The target is a DUF2007 domain-containing protein from Flavobacteriales: MNQDYILVYEGSLVYSNRIANELISKKINPIVKNTSESARLAGFGIVNEQIIRIFVHLDELVLSKKIIKNLEI

The starting binder is an antibody Fv: VH: EVKLEESGGGLVQPGGSMKLSCAASGFLLSIYTIDWVRQSPEKGLEWVAEIKPKMLNYAIHYAESVKGRFTVSRDDSKSSVYLQMNSLRAEDTGIYYCSGDYFEYWGQGTLVTVSA VL: QVVLTQSPGIMSASPGEKVTITCSASSSVRHIYWFQQKPGTSPKLWIYSTSYLDSGVPARFRGSGSGTSYSLTISRMEAEDAATYYCQQYTSSSVTFGGGTKLEIK

Structure prediction before any mutation:
């Protein structure tokens, strides 16, 4: 699975929600991970900003990148 | 703007070695997969090697025809990818491209000629 | 290992003719990608994910297919479409190109 999934976005929760919804509306099933929660669980202290990573399957990579580009970050 | 530029090609004898460079600018190389693709009149476009970014553990894959002779590497701090070619053969002759982000970006190519 | 076979290897078309280039895979693939290349230049992504035209590609181009059978179609040939076209597929660990189709204008 890890080799088949590629990062397409890293950033704020607000933009990541918009990106994920648009991908899902196009029948793309992204994987969304919250890196701030992992850092907090590892004892790095309180993180006030959430950094979200979005991954898509390699078969959907180029289409996903075009969709995200059209949203104009 | 995103730019890839290959260098290091030239004339080399069979059995010789050569190192190609691919310099990236206008984007953060450390998050991109980079592929080497070569082109000859006999075979057209032929994939050579791939190196994944740090997040994918720098995984490396080679075409069977070059495995054991070619080594791909990257130096993200220098925004560069390299192809070390050893034990070169006449069939390795061609234009070598580096390509990024799953073939969305291509450099101009560098010519490698393997001839006695 | 997936082998991509393009047909024809070379063809000519007059302006306004419909052109079809095929790409057959030795086993089922999820998507085919098409690249256009003109002499002295690098390949350009032309059609991605089987059927989507990349930015700047004229609407007369169409990609289609599934499984092992894919095609690139030009509804009305233009002189600027003369080029070599390559189909491609990739997995997380390998990449395969077709042998290319050289399309010439009559």
């Amino acid at each position: 699975m890890n080799q088949d999934y590629i990062l397409v976005y890293e950033g704020s929760l607000v933009y990541s929600n918009r990106i994920a919804n648009e991908l899902i509306s196009k029948k793309i099933n992204p994987i969304v991970k919250n890196t701030s929660e992992s850092a907090r669980l590892a004892g790095f202290g309180i993180v006030n900003e959430q950094i979200i990573r979005i991954f898509v399957h390699l078969d959907e990579l180029v289409l996903s990148k075009k969709i995200i580009k059209n949203l104009e970050i | 703007e995103v730019k890839l530029e290959e260098s290091g090609g030239g004339l080399v004898q069979p059995g010789g070695s050569m190192k190609l460079s691919c310099a990236a600018s206008g984007f953060l190389l450390s998050i991109y997969t980079i592929d080497w693709v070569r082109q000859s009149p006999e075979k057209g476009l032929e994939w050579v090697a791939e190196i994944k970014p740090k997040m994918l553990n720098y995984a490396i894959h080679y075409a069977e025809s070059v495995k054991g002779r070619f080594t791909v590497s990257r130096d993200d701090s220098k925004s560069s990818v390299y192809l070390q070619m050893n034990s070169l053969r006449a069939e390795d002759t061609g234009i070598y491209y580096c390509s990024g982000d799953y073939f969305e970006y291509w450099g101009q190519g560098t010519l490698v000629t393997v001839s006695a | 290992q997936v082998v991509l076979t393009q047909s024809p290897g070379i063809m000519s078309a007059s302006p306004g003719e419909k052109v079809t280039i095929t790409c057959s895979a030795s086993s089922s693939v999820r998507h085919i990608y098409w690249f256009q290349q003109k002499p002295g230049t690098s390949p350009k992504l032309w059609i991605y994910s089987t059927s989507y035209l990349d930015s700047g590609v004229p609407a007369r181009f169409r990609g289609s297919g599934s499984g092992t059978s894919y095609s690139l179609t030009i509804s009305r040939m233009e002189a600027e479409d003369a080029a070599t076209y390559y189909c491609q597929q990739y997995t997380s660990s390998s990449v395969t190109f077709g042998g290319g189709t050289k399309l010439e204008i009559k």

The site combines a helical stretch of the target, from Leu58 to Lys66, with strand residues Ile6, Leu7, Arg53 and Phe55 and the loop at Gln3 and Asp4. Initially the heavy chain covers the strands and reaches the helix through CDR-H3, while the light chain lies along the helix and touches the loop. Residues labelled heavy or light are the binder's, numbered sequentially along each chain rather than by an antibody scheme.

All structures and changes in binding here are predictions, not measurements. Each candidate is built on the best design so far, the parent sequence, and compared with it.

## Candidate 1

The predicted consequence of heavy M55V is stronger binding. Valine at this CDR-H2 position keeps methionine's packing against target Leu7, Arg53 and Phe55. Meanwhile heavy Ile31 reaches target Leu7, heavy Leu56 reaches Ile6, and heavy Asp101 gains a backbone hydrogen bond to Lys65. The shorter, stiffer side chain may let its neighbours settle closer. The swap is carried forward.

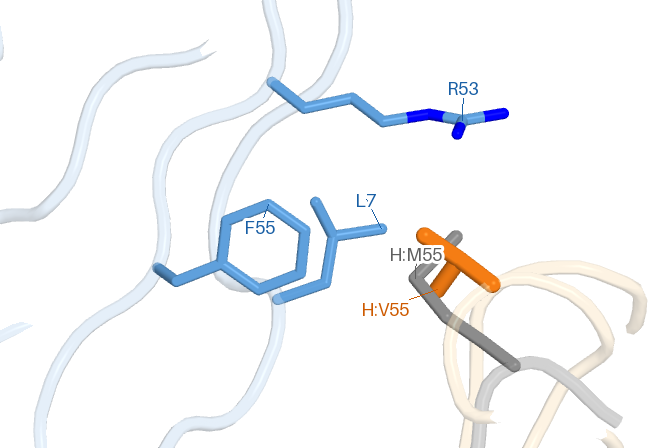
Heavy M55V beside target Leu7, Arg53 and Phe55, with the old side chain gray, the new one orange and target residues blue. Here and below, any dashes link polar atoms that lie close in one sampled model; only those that persist from model to model count as bonds in the text.

## Candidate 2

With heavy Y102I/Y105N and light Y33G/Y48N, the binder likely ranks far below the parent sequence. No reliable complex emerges. In the parent, heavy Tyr102 covers target Ile6, Leu58 and Leu61, light Tyr33 meets Val62, and light Tyr48 spans Val62, Leu63 and Lys66; heavy Tyr105 only grazes Lys69. Stripping so much aromatic surface is a plausible cause, though no single swap can be blamed.

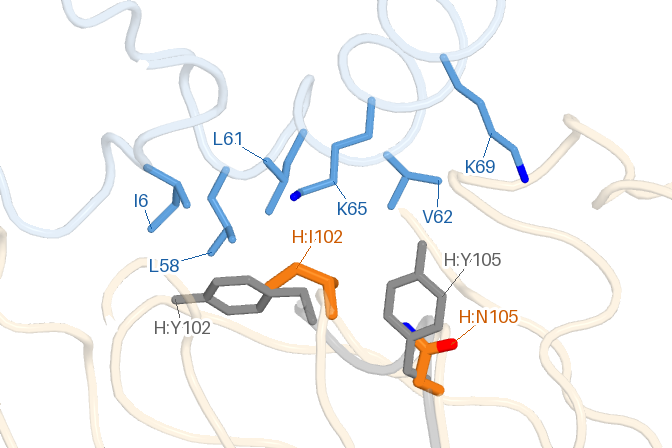
Heavy Y102I/Y105N with target Ile6, Leu58, Leu61, Val62, Lys65 and Lys69.

## Candidate 3

According to the structural model, heavy I31L with light H31R/Y52R increases binding. Light Arg31 still lies against target Asp59 and, in place of histidine's hydrogen bond to that backbone, forms a salt bridge with Glu60. Heavy Leu31 and light Arg52 inherit the packing on target Leu7 and Leu63 respectively, while heavy Glu104 loses its bridge to Lys66. A long cation beside two acids is an attractive explanation, but the swaps are not separated. All three enter the parent sequence.

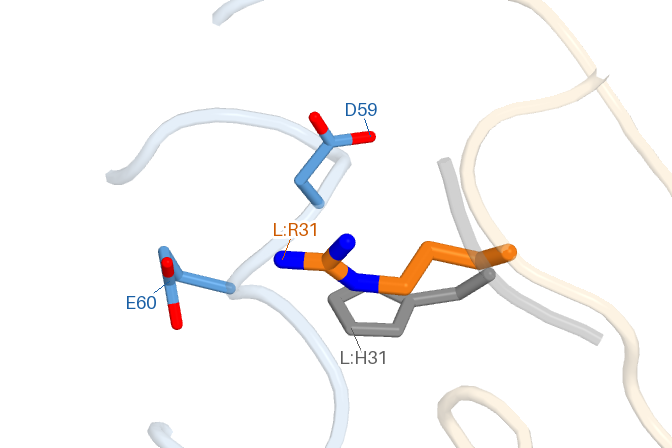
Light H31R beside target Asp59 and Glu60.

## Candidate 4

Edited by heavy Y102L and light Y48G/S92A, the binder is expected to bind much less strongly. The model cannot place it with confidence. Both tyrosines that cover the helix's hydrophobic residues are gone, as is the light Ser92 hydroxyl, at a position that hydrogen-bonds to target Asp4. This candidate alone cannot apportion the damage.

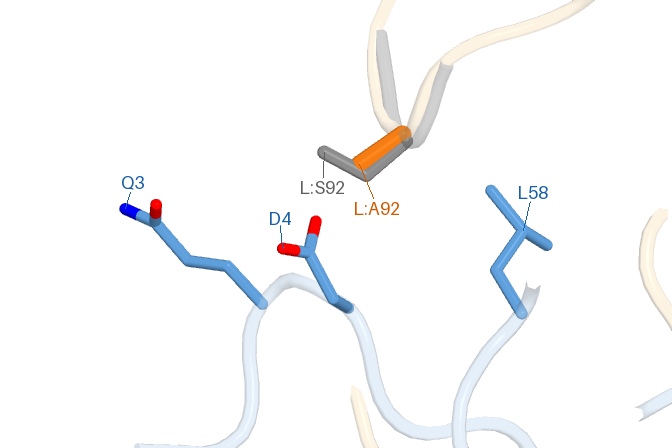
Light S92A laid onto the parent's pose, near target Gln3, Asp4 and Leu58.

## Candidate 5

Following heavy Y102W, the binder is predicted to hold the target less tightly. Tryptophan touches the same target Ile6, Leu58 and Leu61, and heavy Glu104 regains its bridge to Lys66, but light Ser92 no longer packs against Asp4. The contacts explain little; perhaps the larger indole fits this patch less comfortably. Tyrosine stays.

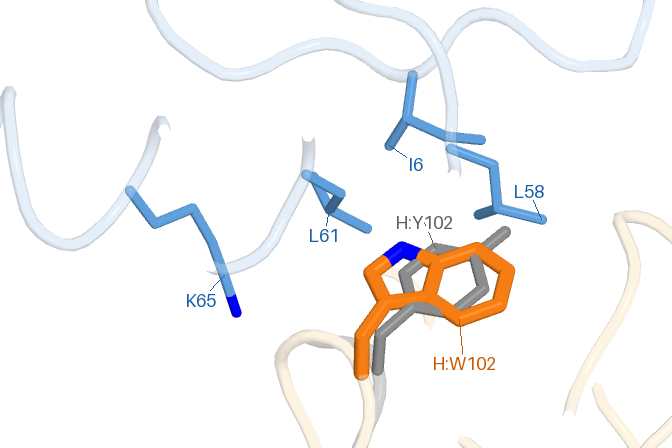
Heavy Y102W among target Ile6, Leu58, Leu61 and Lys65.

## Candidate 6

Checked in silico, light Y90F looks like an upgrade. Tyrosine at this CDR-L3 position packs against target Leu58; phenylalanine reaches Leu61 as well, and the bridge from heavy Glu104 to target Lys66 returns. The hydroxyl seems dispensable among these leucines, and removing it may ease packing in this background. Light Phe90 joins the parent sequence.

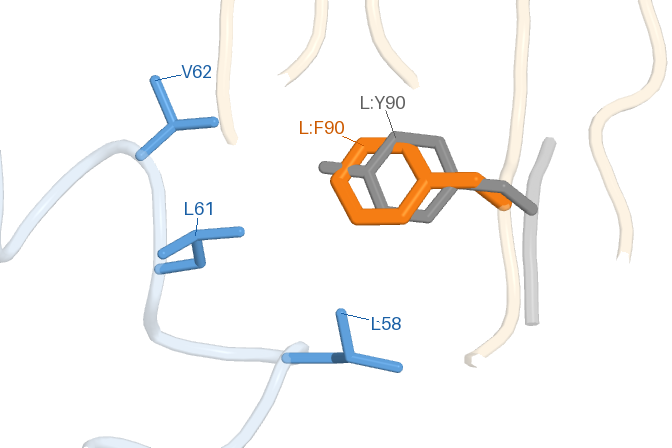
Light Y90F beside target Leu58, Leu61 and Val62.

## Candidate 7

For heavy K52V/Y102M with light R31H/R52M, the computed consequence is greatly weakened binding. Heavy Met102 keeps target Leu61 but abandons Ile6 and Leu58. Light His31 loses the Glu60 salt bridge and Asp59 backbone bond, light Met52 only brushes Leu63, and heavy Val52 gives up lysine's marginal contact with Gln3 and Ile6. Heavy-chain packing on the strands also thins, so the damage is too widespread to assign.

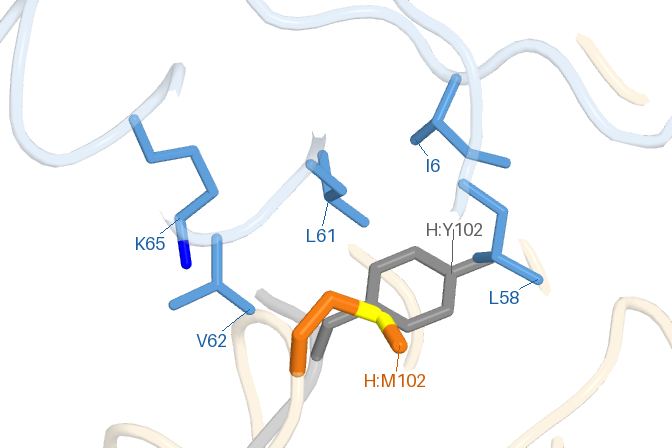
Heavy Y102M with target Ile6, Leu58, Leu61, Val62 and Lys65.

## Candidate 8

With heavy Y32R and light Y48M/R52K, the binder probably falls far below the parent sequence. Heavy Tyr32 only skims target Lys65, and arginine puts a like charge beside it. Light Met48 and Lys52 keep their predecessors' partners on the helix, yet the pose shifts: light Arg30 picks up target His57, while heavy Leu31 and Val55 leave Leu7, and Val55 also leaves Arg53. Charge repulsion and the missing light-chain ring are both plausible contributors.

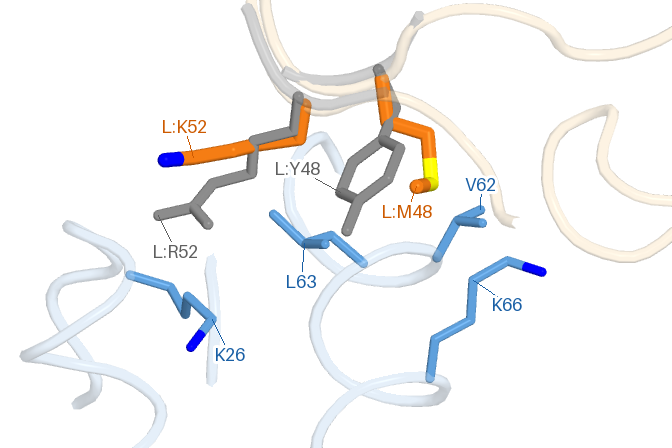
Light Y48M/R52K, with the old binder laid onto the new pose, near target Lys26, Val62, Leu63 and Lys66.

## Candidate 9

The model suggests that heavy P53S decreases binding. Neither proline nor serine makes lasting contact with the target, but heavy Leu31 loses its packing on target Leu7. The effect is presumably indirect, with proline's constrained backbone helping to shape CDR-H2 and position the neighbouring loop. Proline stays.

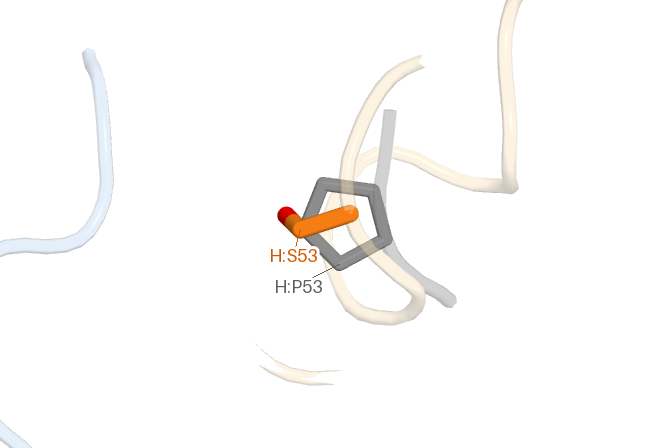
Heavy P53S, with no target residue close enough to be drawn.

## Candidate 10

With light S92A alone, the binder is expected to bind about as strongly as the parent sequence, which keeps its serine. Alanine retains target Gln3 but loses both the packing and the hydrogen bond to Asp4. That bond is apparently worth little, perhaps because water can replace it. This points to the tyrosine swaps as the likelier trouble in candidate 4.

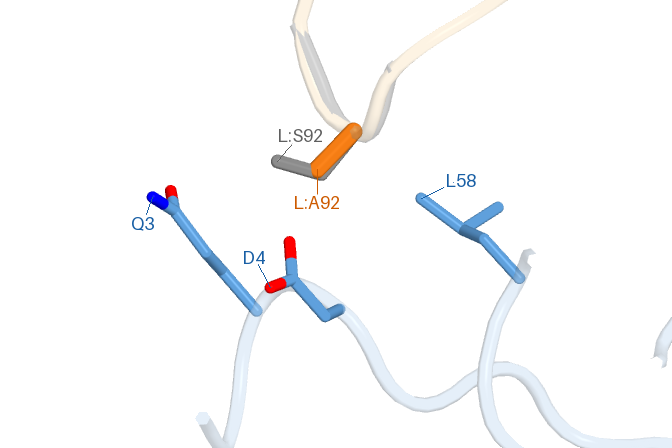
Light S92A beside target Gln3, Asp4 and Leu58.

## Candidate 11

Following heavy L28T/E104Q and light S92H/S93N, the binder is predicted to bind more tightly. Heavy Gln104 trades salt bridges with target Lys66 and Lys69 for a hydrogen bond to Lys66 and packing on Val62. Light His92 hydrogen-bonds to target Gln3 as well as Asp4, though it no longer packs on the latter. Heavy position 28 and light position 93 have no stable target contact before or after. The new contacts could explain the gain, but credit stays with the group, and all four swaps are carried forward.

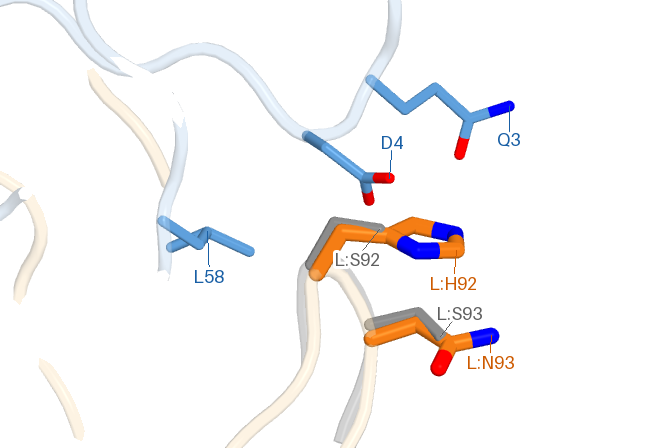
Light S92H/S93N near target Gln3, Asp4 and Leu58.

## Candidate 12

In silico, heavy Y32V/L56V with light R31S/F90Y looks like a large downgrade. Light Ser31 only grazes target Asp59, giving up arginine's backbone bond there and its bridge to Glu60. Heavy Val56 no longer reaches Ile6, and heavy Val32 loses a faint contact with Lys65, while light Tyr90 still packs on Leu58. Heavy Gln104 also drops its bond to target Lys66, and light Tyr33 leaves Val62. The shortened side chains seem to lack the necessary reach.

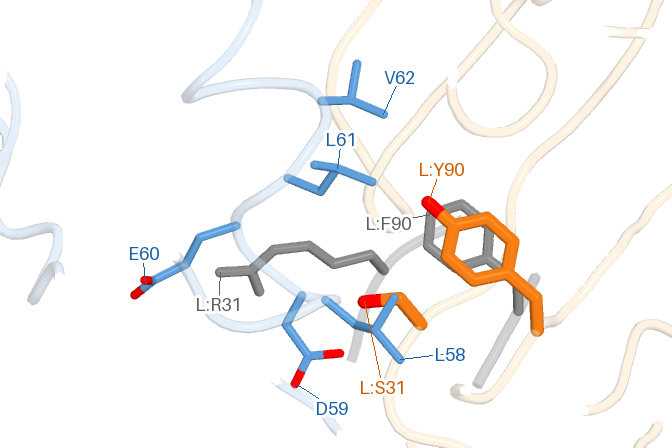
Light R31S/F90Y with target Leu58, Asp59, Glu60, Leu61 and Val62.

## Candidate 13

The predicted consequence of light F90Y by itself is preserved binding. Either ring packs on target Leu58, and the parent's phenylalanine no longer shows the Leu61 contact seen in candidate 6. Its advantage therefore seems to depend on context, and candidate 12's loss probably comes from the other swaps. The parent sequence keeps phenylalanine.

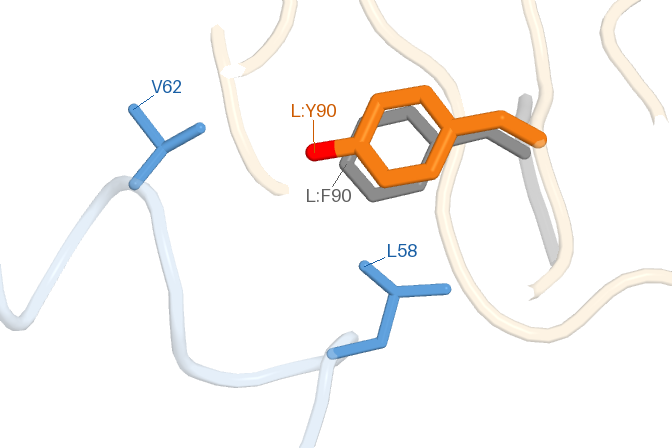
Light F90Y beside target Leu58 and Val62.

## Candidate 14

With light Y48L, the binder likely ranks far beneath the parent sequence. This framework tyrosine spans target Val62, Leu63 and Lys66, whereas leucine holds only Val62. Light Arg30 gains target His57 and light Tyr33 bonds to the Asp59 backbone, but heavy Leu31 and Val55 leave Leu7, and Val55 loses Arg53. The pattern echoes candidate 8, which also lacks this tyrosine, suggesting that the broad ring sets how the whole Fv sits.

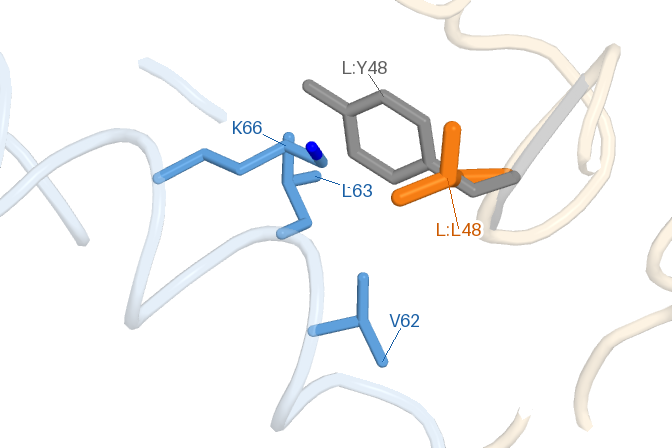
Light Y48L, with the old binder laid onto the new pose, near target Val62, Leu63 and Lys66.

## Candidate 15

According to the model, heavy L31F/D101S with light Y33L/S49N sharply decreases binding. No dependable pose remains to inspect. In the parent, heavy Leu31 packs on target Leu7 and Glu10, heavy Asp101 pairs with Lys65, light Tyr33 rests on Val62, and light Ser49 brushes Leu63. Losing the charge partner, losing the ring or crowding the strand could each contribute.

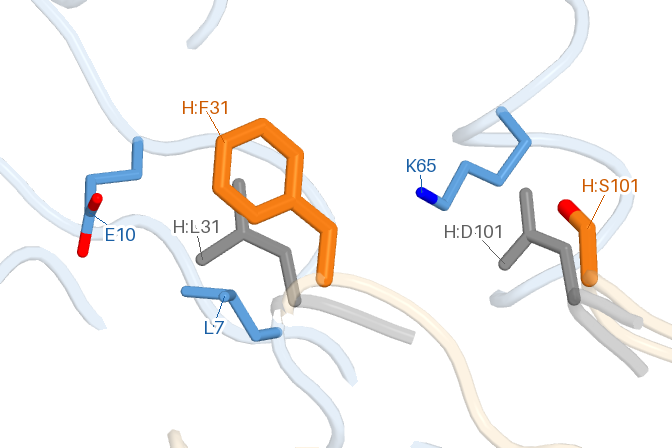
Heavy L31F/D101S laid onto the parent's pose, near target Leu7, Glu10 and Lys65.

## Candidate 16

Given heavy V55R/Q104E and light R52Y/H92Y, the binder is expected to bind less strongly. Heavy Arg55 keeps target Leu7 and Phe55 and bonds to the Tyr5 backbone, but loses Arg53, a like charge. Heavy Glu104 bridges Lys65 and Lys66 while leaving Val62. Light Tyr52 keeps Leu63, and light Tyr92 holds Gln3 but not Asp4. Heavy Leu31 also leaves target Leu7, and heavy Leu56 and Tyr102 leave Ile6. The added polar contacts apparently do not repay the lost packing.

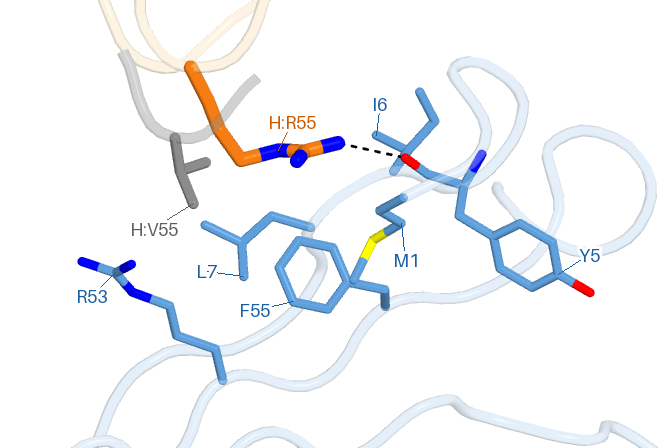
Heavy V55R with target Tyr5, Ile6, Leu7, Arg53 and Phe55.

## Candidate 17

Following light S49N, predicted binding is about as tight as before. Serine skims target Leu63; asparagine also comes near Asp59, Glu60 and Val62 without engaging any firmly. This CDR-L2 position seems to tolerate either small polar residue, making it an unlikely sole cause of candidate 15's result. The parent sequence is unchanged.

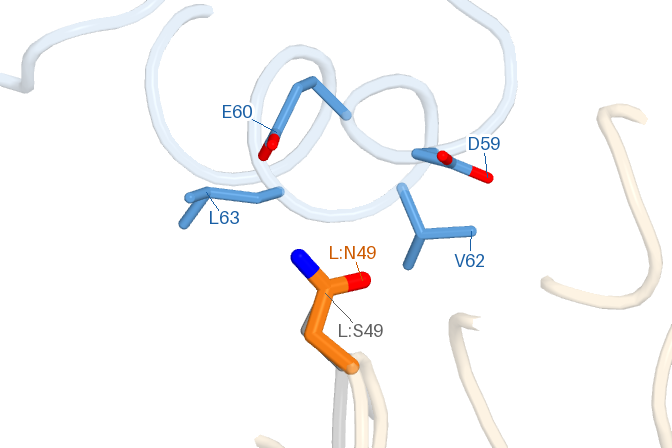
Light S49N near target Asp59, Glu60, Val62 and Leu63.

## Candidate 18

Checked computationally, light Y33W looks like a major downgrade. Tyrosine packs on target Val62, whereas tryptophan only brushes Leu58, Asp59 and Val62. New contacts form from light Leu45 to target Val62, light Ser49 to the Asp59 backbone and light Ser55 to Lys66. However, heavy Leu56 leaves Ile6, heavy Asp101 stops packing on Lys65, and heavy Gln104 loses its Lys66 bond. The indole may be too bulky, disturbing the heavy chain's seating.

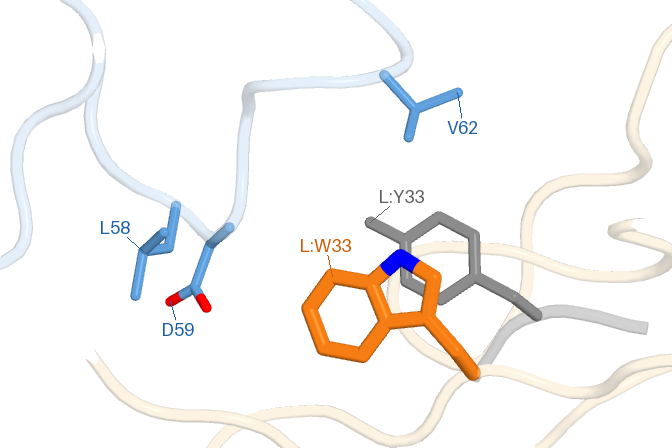
Light Y33W beside target Leu58, Asp59 and Val62.

## What the target wants

The best design is candidate 11, predicted to bind far better than the start, with a confidently modelled interface. It carries heavy L28T/I31L/M55V/E104Q and light H31R/Y52R/Y90F/S92H/S93N: VH: EVKLEESGGGLVQPGGSMKLSCAASGFTLSLYTIDWVRQSPEKGLEWVAEIKPKVLNYAIHYAESVKGRFTVSRDDSKSSVYLQMNSLRAEDTGIYYCSGDYFQYWGQGTLVTVSA VL: QVVLTQSPGIMSASPGEKVTITCSASSSVRRIYWFQQKPGTSPKLWIYSTSRLDSGVPARFRGSGSGTSYSLTISRMEAEDAATYYCQQFTHNSVTFGGGTKLEIK

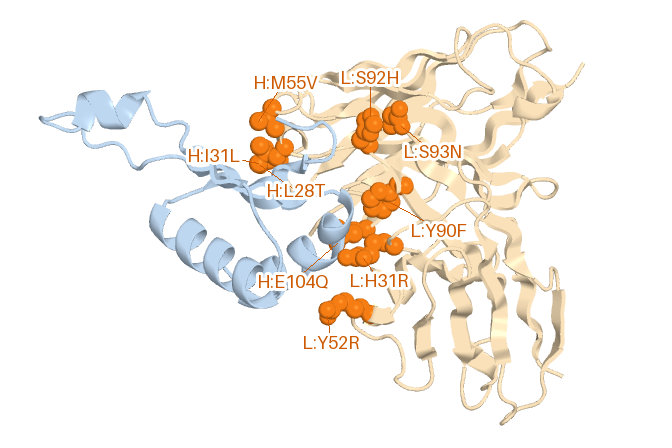
The final complex, with the target pale blue, the binder pale orange and side chains that differ from the start as orange spheres.

The predictions favor tyrosines over the target's hydrophobic core of the site: heavy Tyr102 on Ile6, Leu58 and Leu61, light Tyr33 on Val62, and light Tyr48 across Val62, Leu63 and Lys66. Every candidate replacing one fares worse, including a single swap at each position. Light position 90 accepts phenylalanine or tyrosine against Leu58. On the target's strands, the model favors aliphatic side chains, with heavy Val55 best supported, alongside heavy Leu31 and Leu56 and with heavy Pro53 apparently shaping the loop.

Around that packing, the favored design matches the target's charges: light Arg30 and Arg31 at Asp59 and Glu60, heavy Asp101 at Lys65, and light Asp54 at Lys66. Neutral heavy Gln104 also serves at Lys66, and light His92 bonds to Gln3 and Asp4, although none of these is tested alone.

The predictions argue against shrinking the key tyrosines, enlarging heavy Tyr102 or light Tyr33 to tryptophan, and removing heavy Pro53. More tentatively, they disfavor shortening light Arg31, placing cations beside target Lys65 or Arg53, and buying polar contacts at the cost of packing on target Ile6 and Leu7.